Design review of a minibinder against a HIRAN protein

An arginine projects from a helix of the target, a HIRAN protein from Prolixibacteraceae, offering both a positive charge and a long stem to pack against. The starting binder, 85 residues long, meets it with helix 4 and the following loop, while helices 1 and 2 cover nearby hydrophobic side chains. All structures and binding outcomes here are computed predictions, not measurements.

Target: MNRFDFIKRIFLSGAAALVAKHAGAGVPERTTEIYLNSPYIAGFKYYNGSELEKHLKKNDELTLQRQPENPHDYFAVEVFRKNQKLGYLPRTDNKIVARMMDQGVKVKARIRSIDPEAQPFKRVKIRVYSEIKTGKM

Starting binder: DDDEEEEILEQLDILMDATENSSDPRKALIIAINLLHRFKKKHDDEDGDESYEKLKRIIRRRFRNYVSADEIEELFRYFFDDDDQ

In silico complex, binder last:
């Protein structure tokens, strides 16, 4: 096996290794990230965003929480860092994620970028994703 | 368009592998439906409509042995009722 075949096997074997390691007790369980969207946090300046902005950094883990009781948006999804609210998913992009969460699908987020010079509605961009377990359970 | 269709097909392969090796085909189907929804929203032209219908058929076909046909259609209606235009 030459070096190029070895490198190709590493890149291609991500999915093939999962299939080829079928049913075995030796196949390691892994969590695969499925990308959903990359919105900006809505309402950032009206919540704890101004106080927390100096502590935010790329790849910070965020928590999403459904708020169906919201009197202005049945599909509201709150965005938290640790236990402090940063705002919401935008109303233009929250419906499918809200419906996924209502069906019991765990949806996660992390900070993708922060632009302190941008207006608040374009200051913090996040990556919204779901996780699925592959390999042996 | 073709690159993004291929990306969705690659993600679908991951979801099907998870379904074969783990216990939650309904969750995997819901994630697949969301990928299709993102594609449709981003590609709302005539070429996108054709690719959307192709991807929808592929998802139905791949999941039919894991999720009942009735539930597959119920989930599609649930997620696309506002977008079924």
């Amino acid at each position: 096996m030459n070096r190029f075949d070895f490198i190709k096997r590493i890149f291609l074997s991500g999915a093939a290794a999962l299939v080829a390691k079928h049913a075995g007790a030796g196949v390691p369980e892994r969590t695969t990230e499925i990308y959903l969207n990359s919105p900006y946090i809505a309402g950032f300046k009206y919540y704890n965003g101004s106080e927390l902005e100096k502590h935010l950094k790329k790849n910070d883990e965020l928590t999403l929480q459904r708020q169906p009781e919201n009197p202005h948006d049945y599909f509201a999804v709150e965005v938290f860092r640790k236990n402090q609210k940063l705002g919401y998913l935008p109303r233009t992009d929250n419906k499918i994620v809200a419906r996924m969460m209502d069906q019991g699908v765990k949806v996660k987020a992390r900070i993708r970028s922060i632009d302190p010079e941008a207006q608040p509605f374009k200051r913090v961009k996040i990556r919204v994703y779901s996780e699925i377990k592959t390999g042996k359970m | 368009d073709d690159d993004e269709e291929e990306e969705i097909l690659e993600q679908l392969d991951i979801l099907m592998d998870a379904t074969e090796n783990s216990s939650d085909p309904r969750k995997a189907l819901i994630i697949a439906i969301n990928l299709l929804h993102r594609f449709k929203k981003k590609h709302d032209d005539e070429d996108g409509d054709e690719s959307y219908e192709k991807l929808k058929r592929i998802i139905r076909r791949r999941f039919r042995n894991y999720v009942s046909a009735d539930e597959i259609e119920e989930l599609f209606r649930y997620f696309f009722d506002d977008d079924d235009q």

Each step alters the working design, meaning the best binder so far, and only improvements carry forward. Substituted positions always belong to the binder.

1. Y to W at position 78 enlarges a helix 4 ring that rests against target R99 and Q103. Against the starting design, predicted binding is worse. Tryptophan keeps R99 but loses Q103, so it may fit this surface less well.

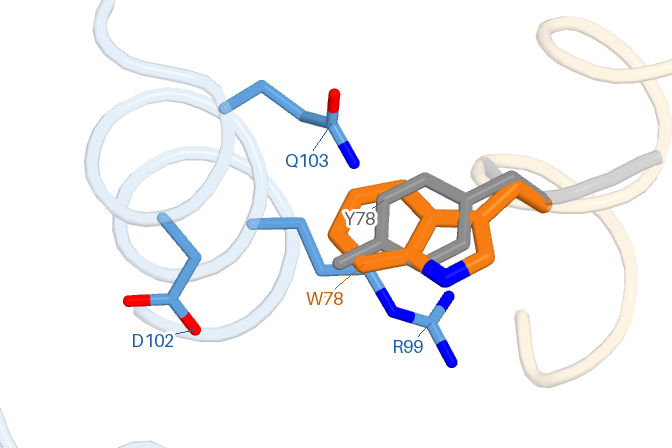
Y to W at position 78 near target R99 and Q103, with the old side chain gray, the new one orange and target residues blue. Each close-up shows one of several predicted models, with close polar atoms joined by dashes; the text follows the consensus of the predictions, so the two can differ.

2. H to L at position 37, R to A at 38 and Y to T at 78 replace residues touching, respectively, target I96, Y35, and both R99 and Q103. Modelling suggests much poorer binding. Leucine retains I96, but alanine leaves Y35, threonine only grazes its partners, and the binder moves. Lost packing is a likely cause, though no one substitution can be blamed.

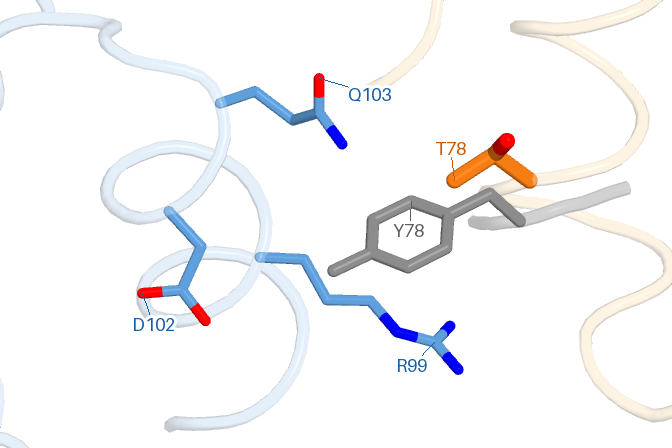
Y to T at position 78, near target R99, D102 and Q103.

3. R to E at position 38 reverses a helix 2 charge lying against target Y35. The predicted verdict is neutral. Glutamate only brushes target L36 and N37, while binder E7 gains a salt bridge to target R127, perhaps offsetting lost packing.

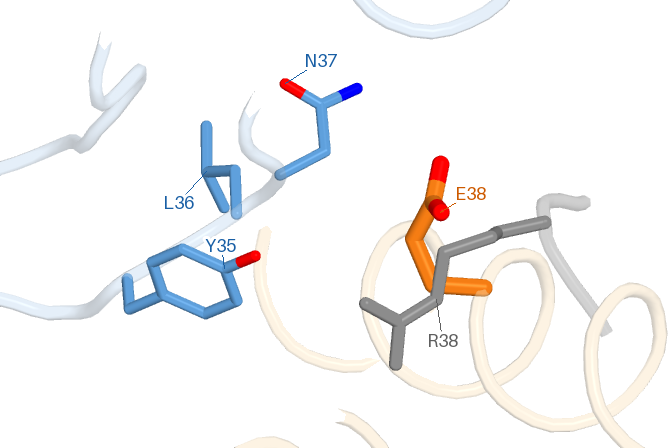
R to E at position 38, beside target Y35, L36 and N37.

4. S to A at position 23 alters a loop residue grazing target M137, while H to Y at 37 and R to Q at 38 alter the partners of target I96 and Y35. The combination is predicted to benefit binding and becomes the working design. The binder resettles with alanine against target I132 and T134, tyrosine on I96, and glutamine in light contact only. The new loop packing may help, but its share is not isolated.

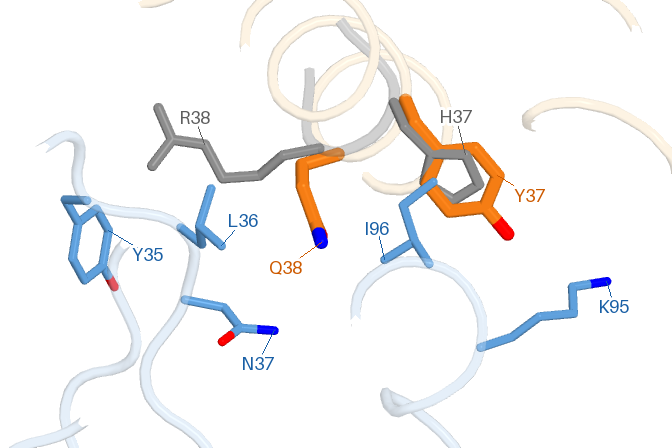
R to Q at position 38 and H to Y at 37, near target Y35 and I96.

5. R to H at position 26, L to R at 35 and Q to S at 38 affect a hydrogen bond to target Q103, packing with target I34, and a few glancing contacts. In the model, the set seems to hurt binding. Arginine and serine bond to the backbone of target Y35 and L36, but histidine disengages. The new bonds may not repay the lost Q103 and I34 contacts.

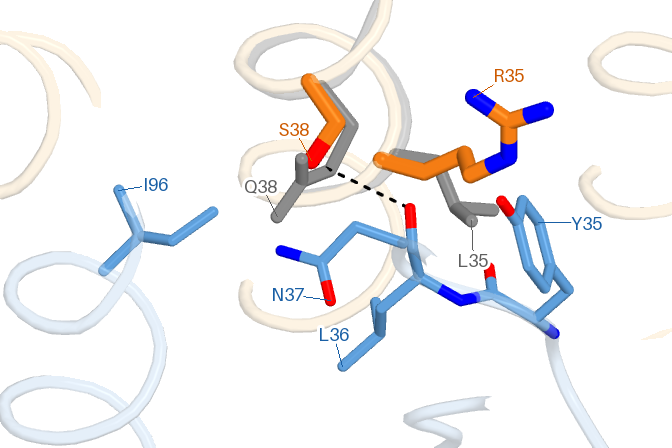
L to R at position 35 and Q to S at 38, near target Y35 and L36.

6. K to E at position 27 replaces a helix 2 lysine that lies against target G104 and V105 and bonds to the G104 backbone. Predicted binding is better, and the glutamate is kept. It retains only V105, while the binder shifts and its I14 regains target T32. A negative charge may suit the nearby target K106, although no salt bridge appears.

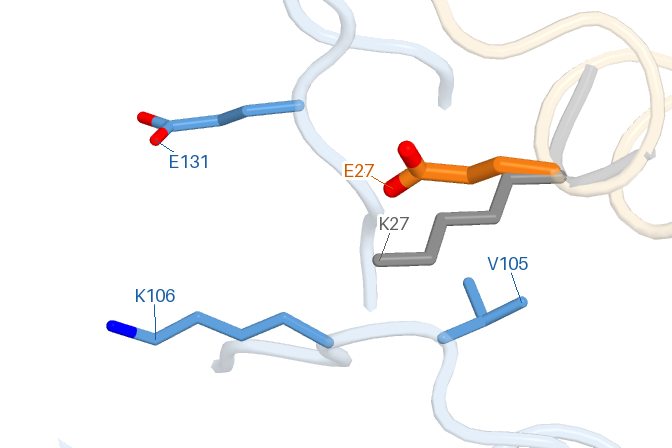
K to E at position 27, near target V105, K106 and E131.

7. Y to W at position 78 returns, with the tyrosine still against target R99 and Q103. The calculation suggests much poorer binding. Tryptophan touches both, but its backbone bond to R99 is lost, as is binder D84's salt bridge to R99. The bulkier ring may unsettle this end of the binder.

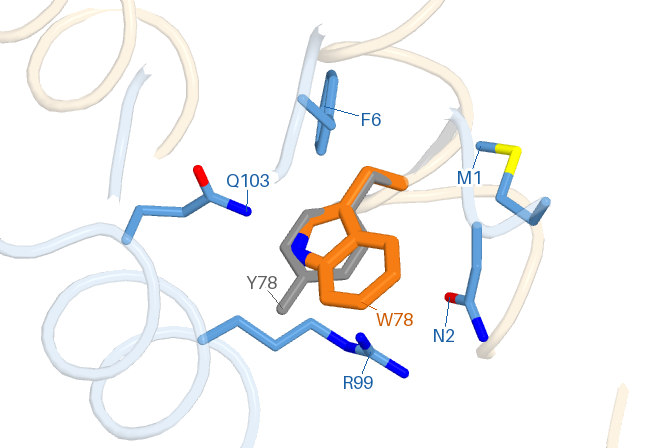
Y to W at position 78, near target F6, R99 and Q103.

8. Q to M at position 85 changes the binder's terminal residue, which has no lasting target contact. The computed verdict is neutral. Methionine also stays free, which probably explains the indifference.

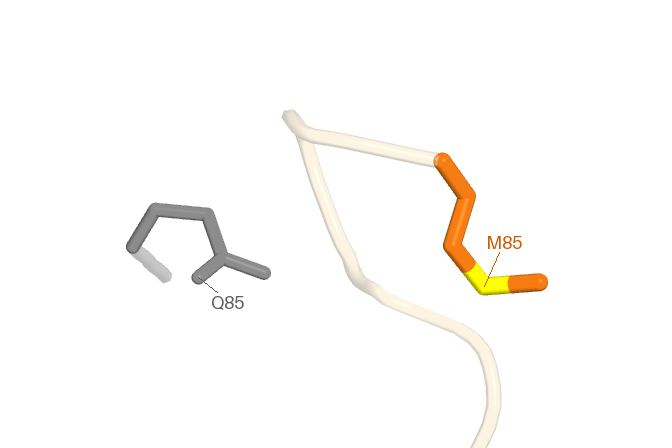
Q to M at position 85, with no target residue close enough to draw.

9. K to N at position 42 removes a helix 2 charge with no regular target partner. The change is predicted to be detrimental. Asparagine finds no partner either. Binder D81 and D84 lose bonds to target K95 and R99, but the contacts give no clear explanation.

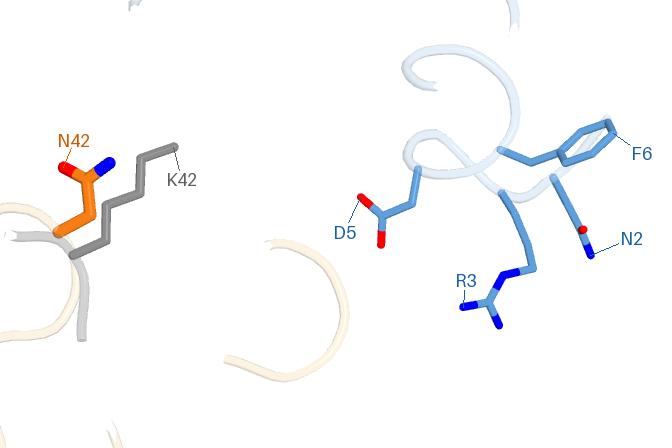
K to N at position 42, near target N2, R3, D5 and F6.

10. I to Y at position 30 replaces a helix 2 side chain nestled among target M100, Q103 and V105. This seems to hurt modelled binding badly. Tyrosine hydrogen-bonds to Q103 and keeps V105, but loses M100 as the binder moves. The ring is probably too large for this spot.

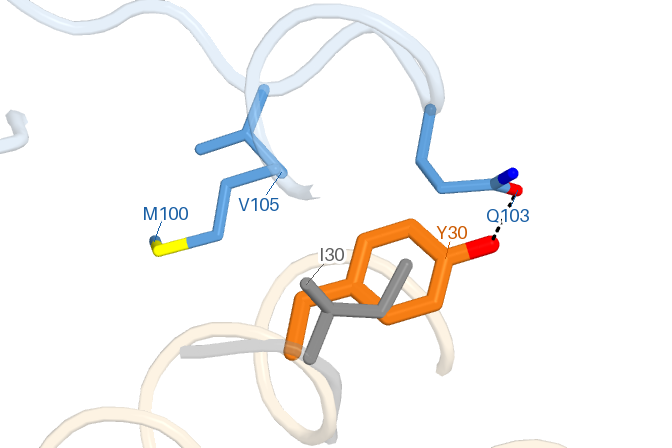
I to Y at position 30, beside target M100, Q103 and V105.

11. D to A at position 47 removes a helix 3 charge outside the interface. Predicted binding is about equal to that of the working design. Alanine is likewise out of reach, so it presumably matters little.

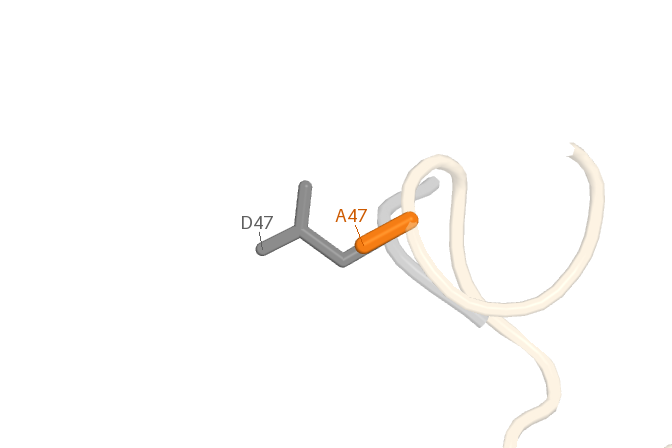
D to A at position 47, with no target residue nearby.

12. N to G at position 34 deletes a helix 2 side chain pressed against target L36, I96 and M100. Modelling suggests better binding, and the glycine carries forward. It only skims I96 and M100, but binder R26 gains a bond to the target Q103 backbone and binder I31 reaches target V105, while some bonds to target K95 and R99 lapse. Removing a polar amide from a hydrophobic patch may let the helix seat better.

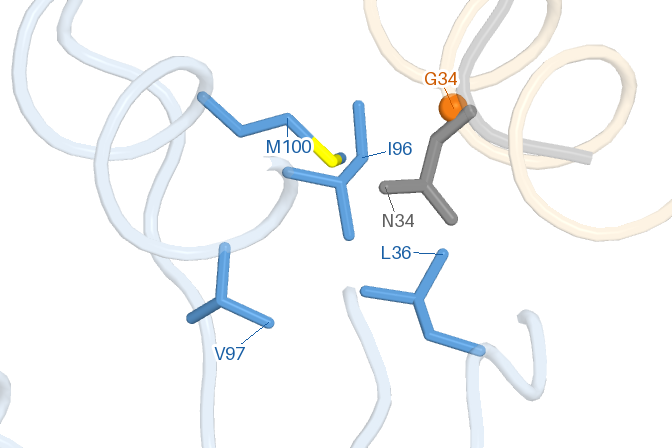
N to G at position 34, facing target L36, I96 and M100.

13. Q to N at position 11, I to L at 30 and K to N at 41 come together. The glutamine grazes target E33 and I34, the isoleucine meets M100, Q103 and V105, and the lysine bonds to D93 and the T92 backbone. The predicted verdict is unfavorable. Binder N11 settles against target I34, but leucine misses M100 and N41 loses both bonds. Either loss could contribute.

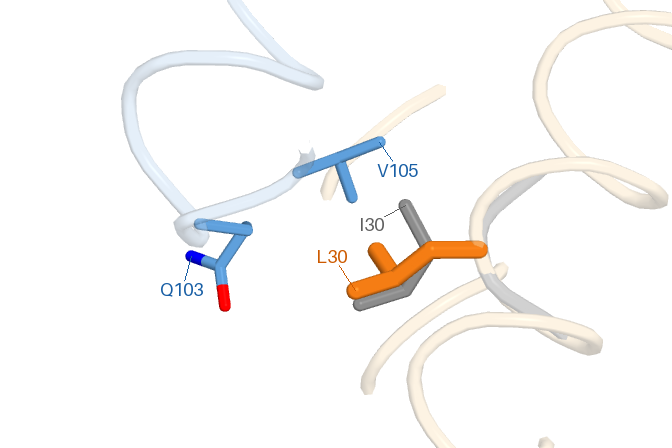
I to L at position 30, near target Q103 and V105.

14. Y to L at position 52 changes a helix 3 residue that does not engage the target. The expected effect on binding is neutral. Leucine also stays clear, probably leaving the interface much as it is.

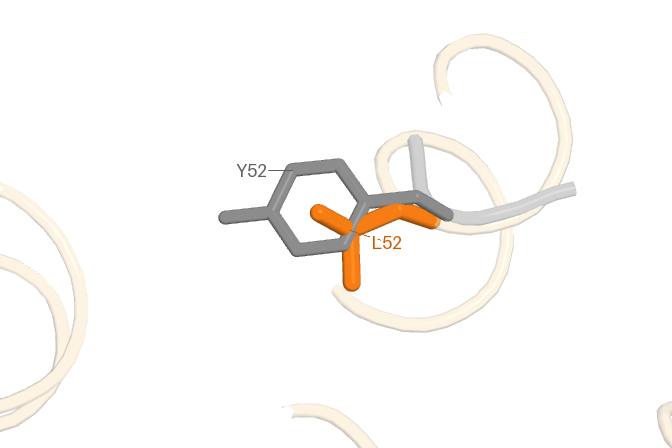
Y to L at position 52, with no target residue in range.

15. I to L at position 30, now alone, reshapes the side chain touching target M100, Q103 and V105. It appears to weaken predicted binding. Leucine again loses M100, even though binder I31 picks it up. Since the two side chains are isomers, isoleucine's branching probably matters.

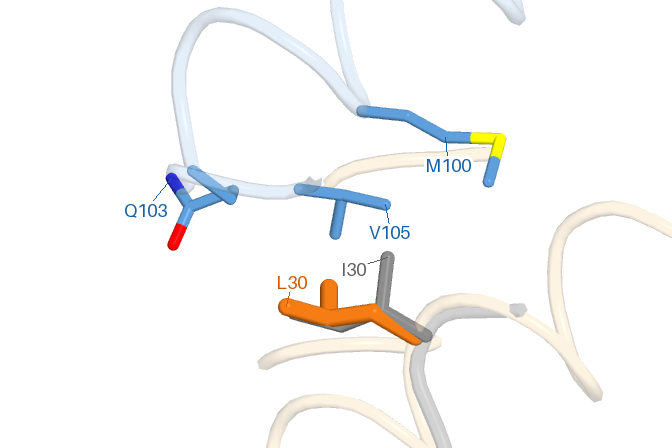
I to L at position 30, beside target M100, Q103 and V105.

16. I to L at position 8 makes the same exchange in helix 1, at a residue with no stable target contact. Computed binding is about the same. No contacts change, which suggests that branching matters little here.

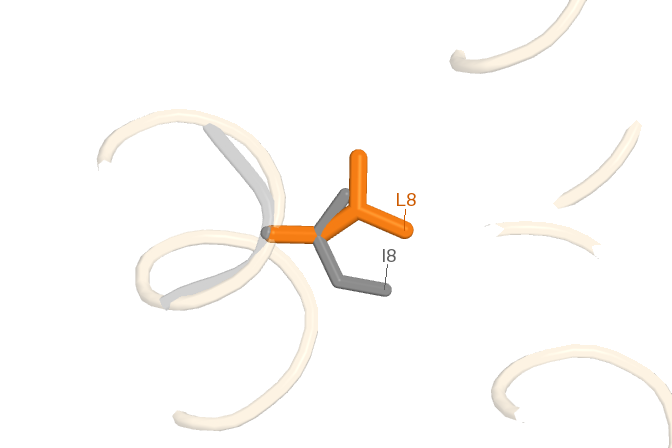
I to L at position 8, with no target residue nearby.

17. I to K at position 31 puts a charge where helix 2 touches target I34, V105 and S130. The model suggests essentially unchanged binding. Lysine gives up I34, keeps the other two and bonds to the target E131 backbone. Its long hydrocarbon stem may partly stand in for isoleucine.

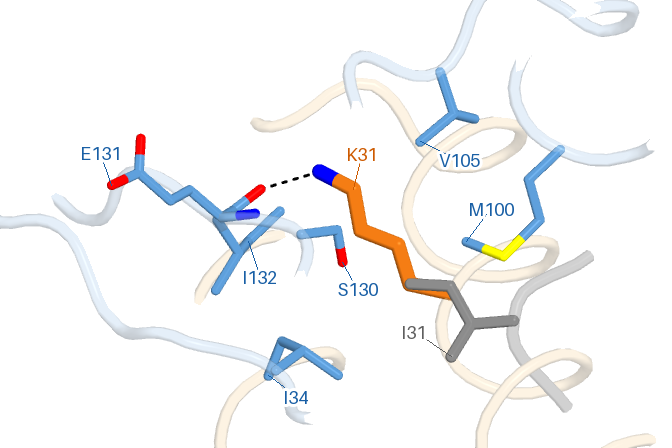
I to K at position 31, near target I34, V105, S130 and E131.

18. D to N at position 82 neutralizes a loop residue that forms a salt bridge with target R99. The predicted verdict is neutral. A backbone hydrogen bond to R99 replaces the bridge and may compensate for it.

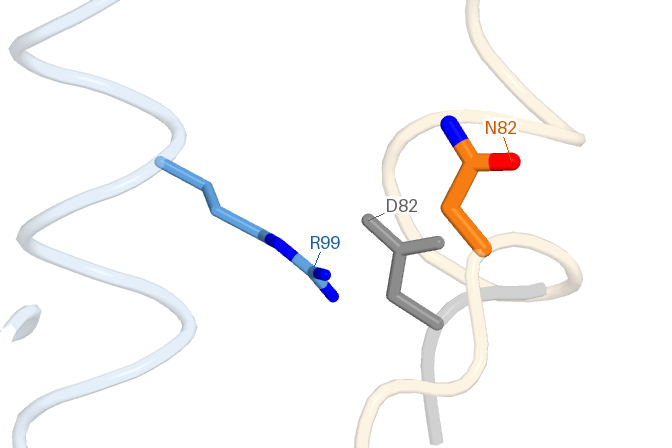
D to N at position 82, beside target R99.

The best design comes from step 12 and is predicted to bind far better than the start, with a confidently modelled interface. It carries S to A at position 23, K to E at 27, N to G at 34, H to Y at 37 and R to Q at 38.

Final binder: DDDEEEEILEQLDILMDATENSADPREALIIAIGLLYQFKKKHDDEDGDESYEKLKRIIRRRFRNYVSADEIEELFRYFFDDDDQ

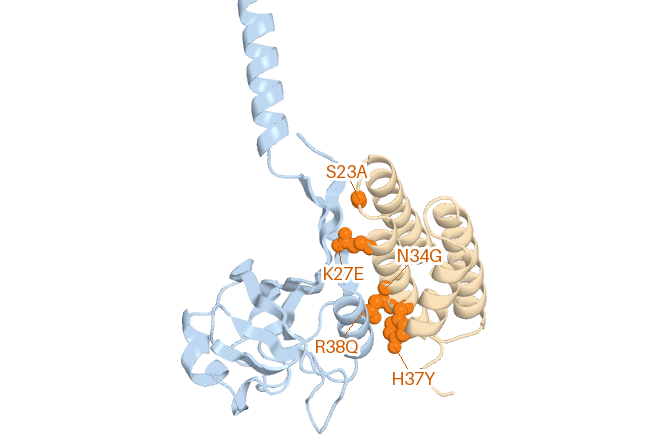
The final complex, with the target pale blue, the binder pale orange and side chains that differ from the start as orange spheres.

The predictions favor a binder whose helix 2 fits closely over target I96, M100 and V105. That means isoleucine at position 30, glycine over asparagine at 34, and glutamate over lysine at 27. On helix 4, they favor tyrosine at 78, lying with binder F79 against target R99 and Q103. Alanine at 23, tyrosine at 37 and glutamine at 38 are supported only as a set.

Binder R26, L35 and K41 supply a hydrogen bond to target Q103, packing with I34 and a salt bridge to D93. They look worth keeping, although each is replaced only alongside other substitutions. Positions 8, 31, 47, 52, 82 and 85 tolerate the one substitution tried at each, without gain. The predictions argue against tryptophan at 78, asparagine at 42, and leucine or tyrosine at 30, both of which lose touch with target M100.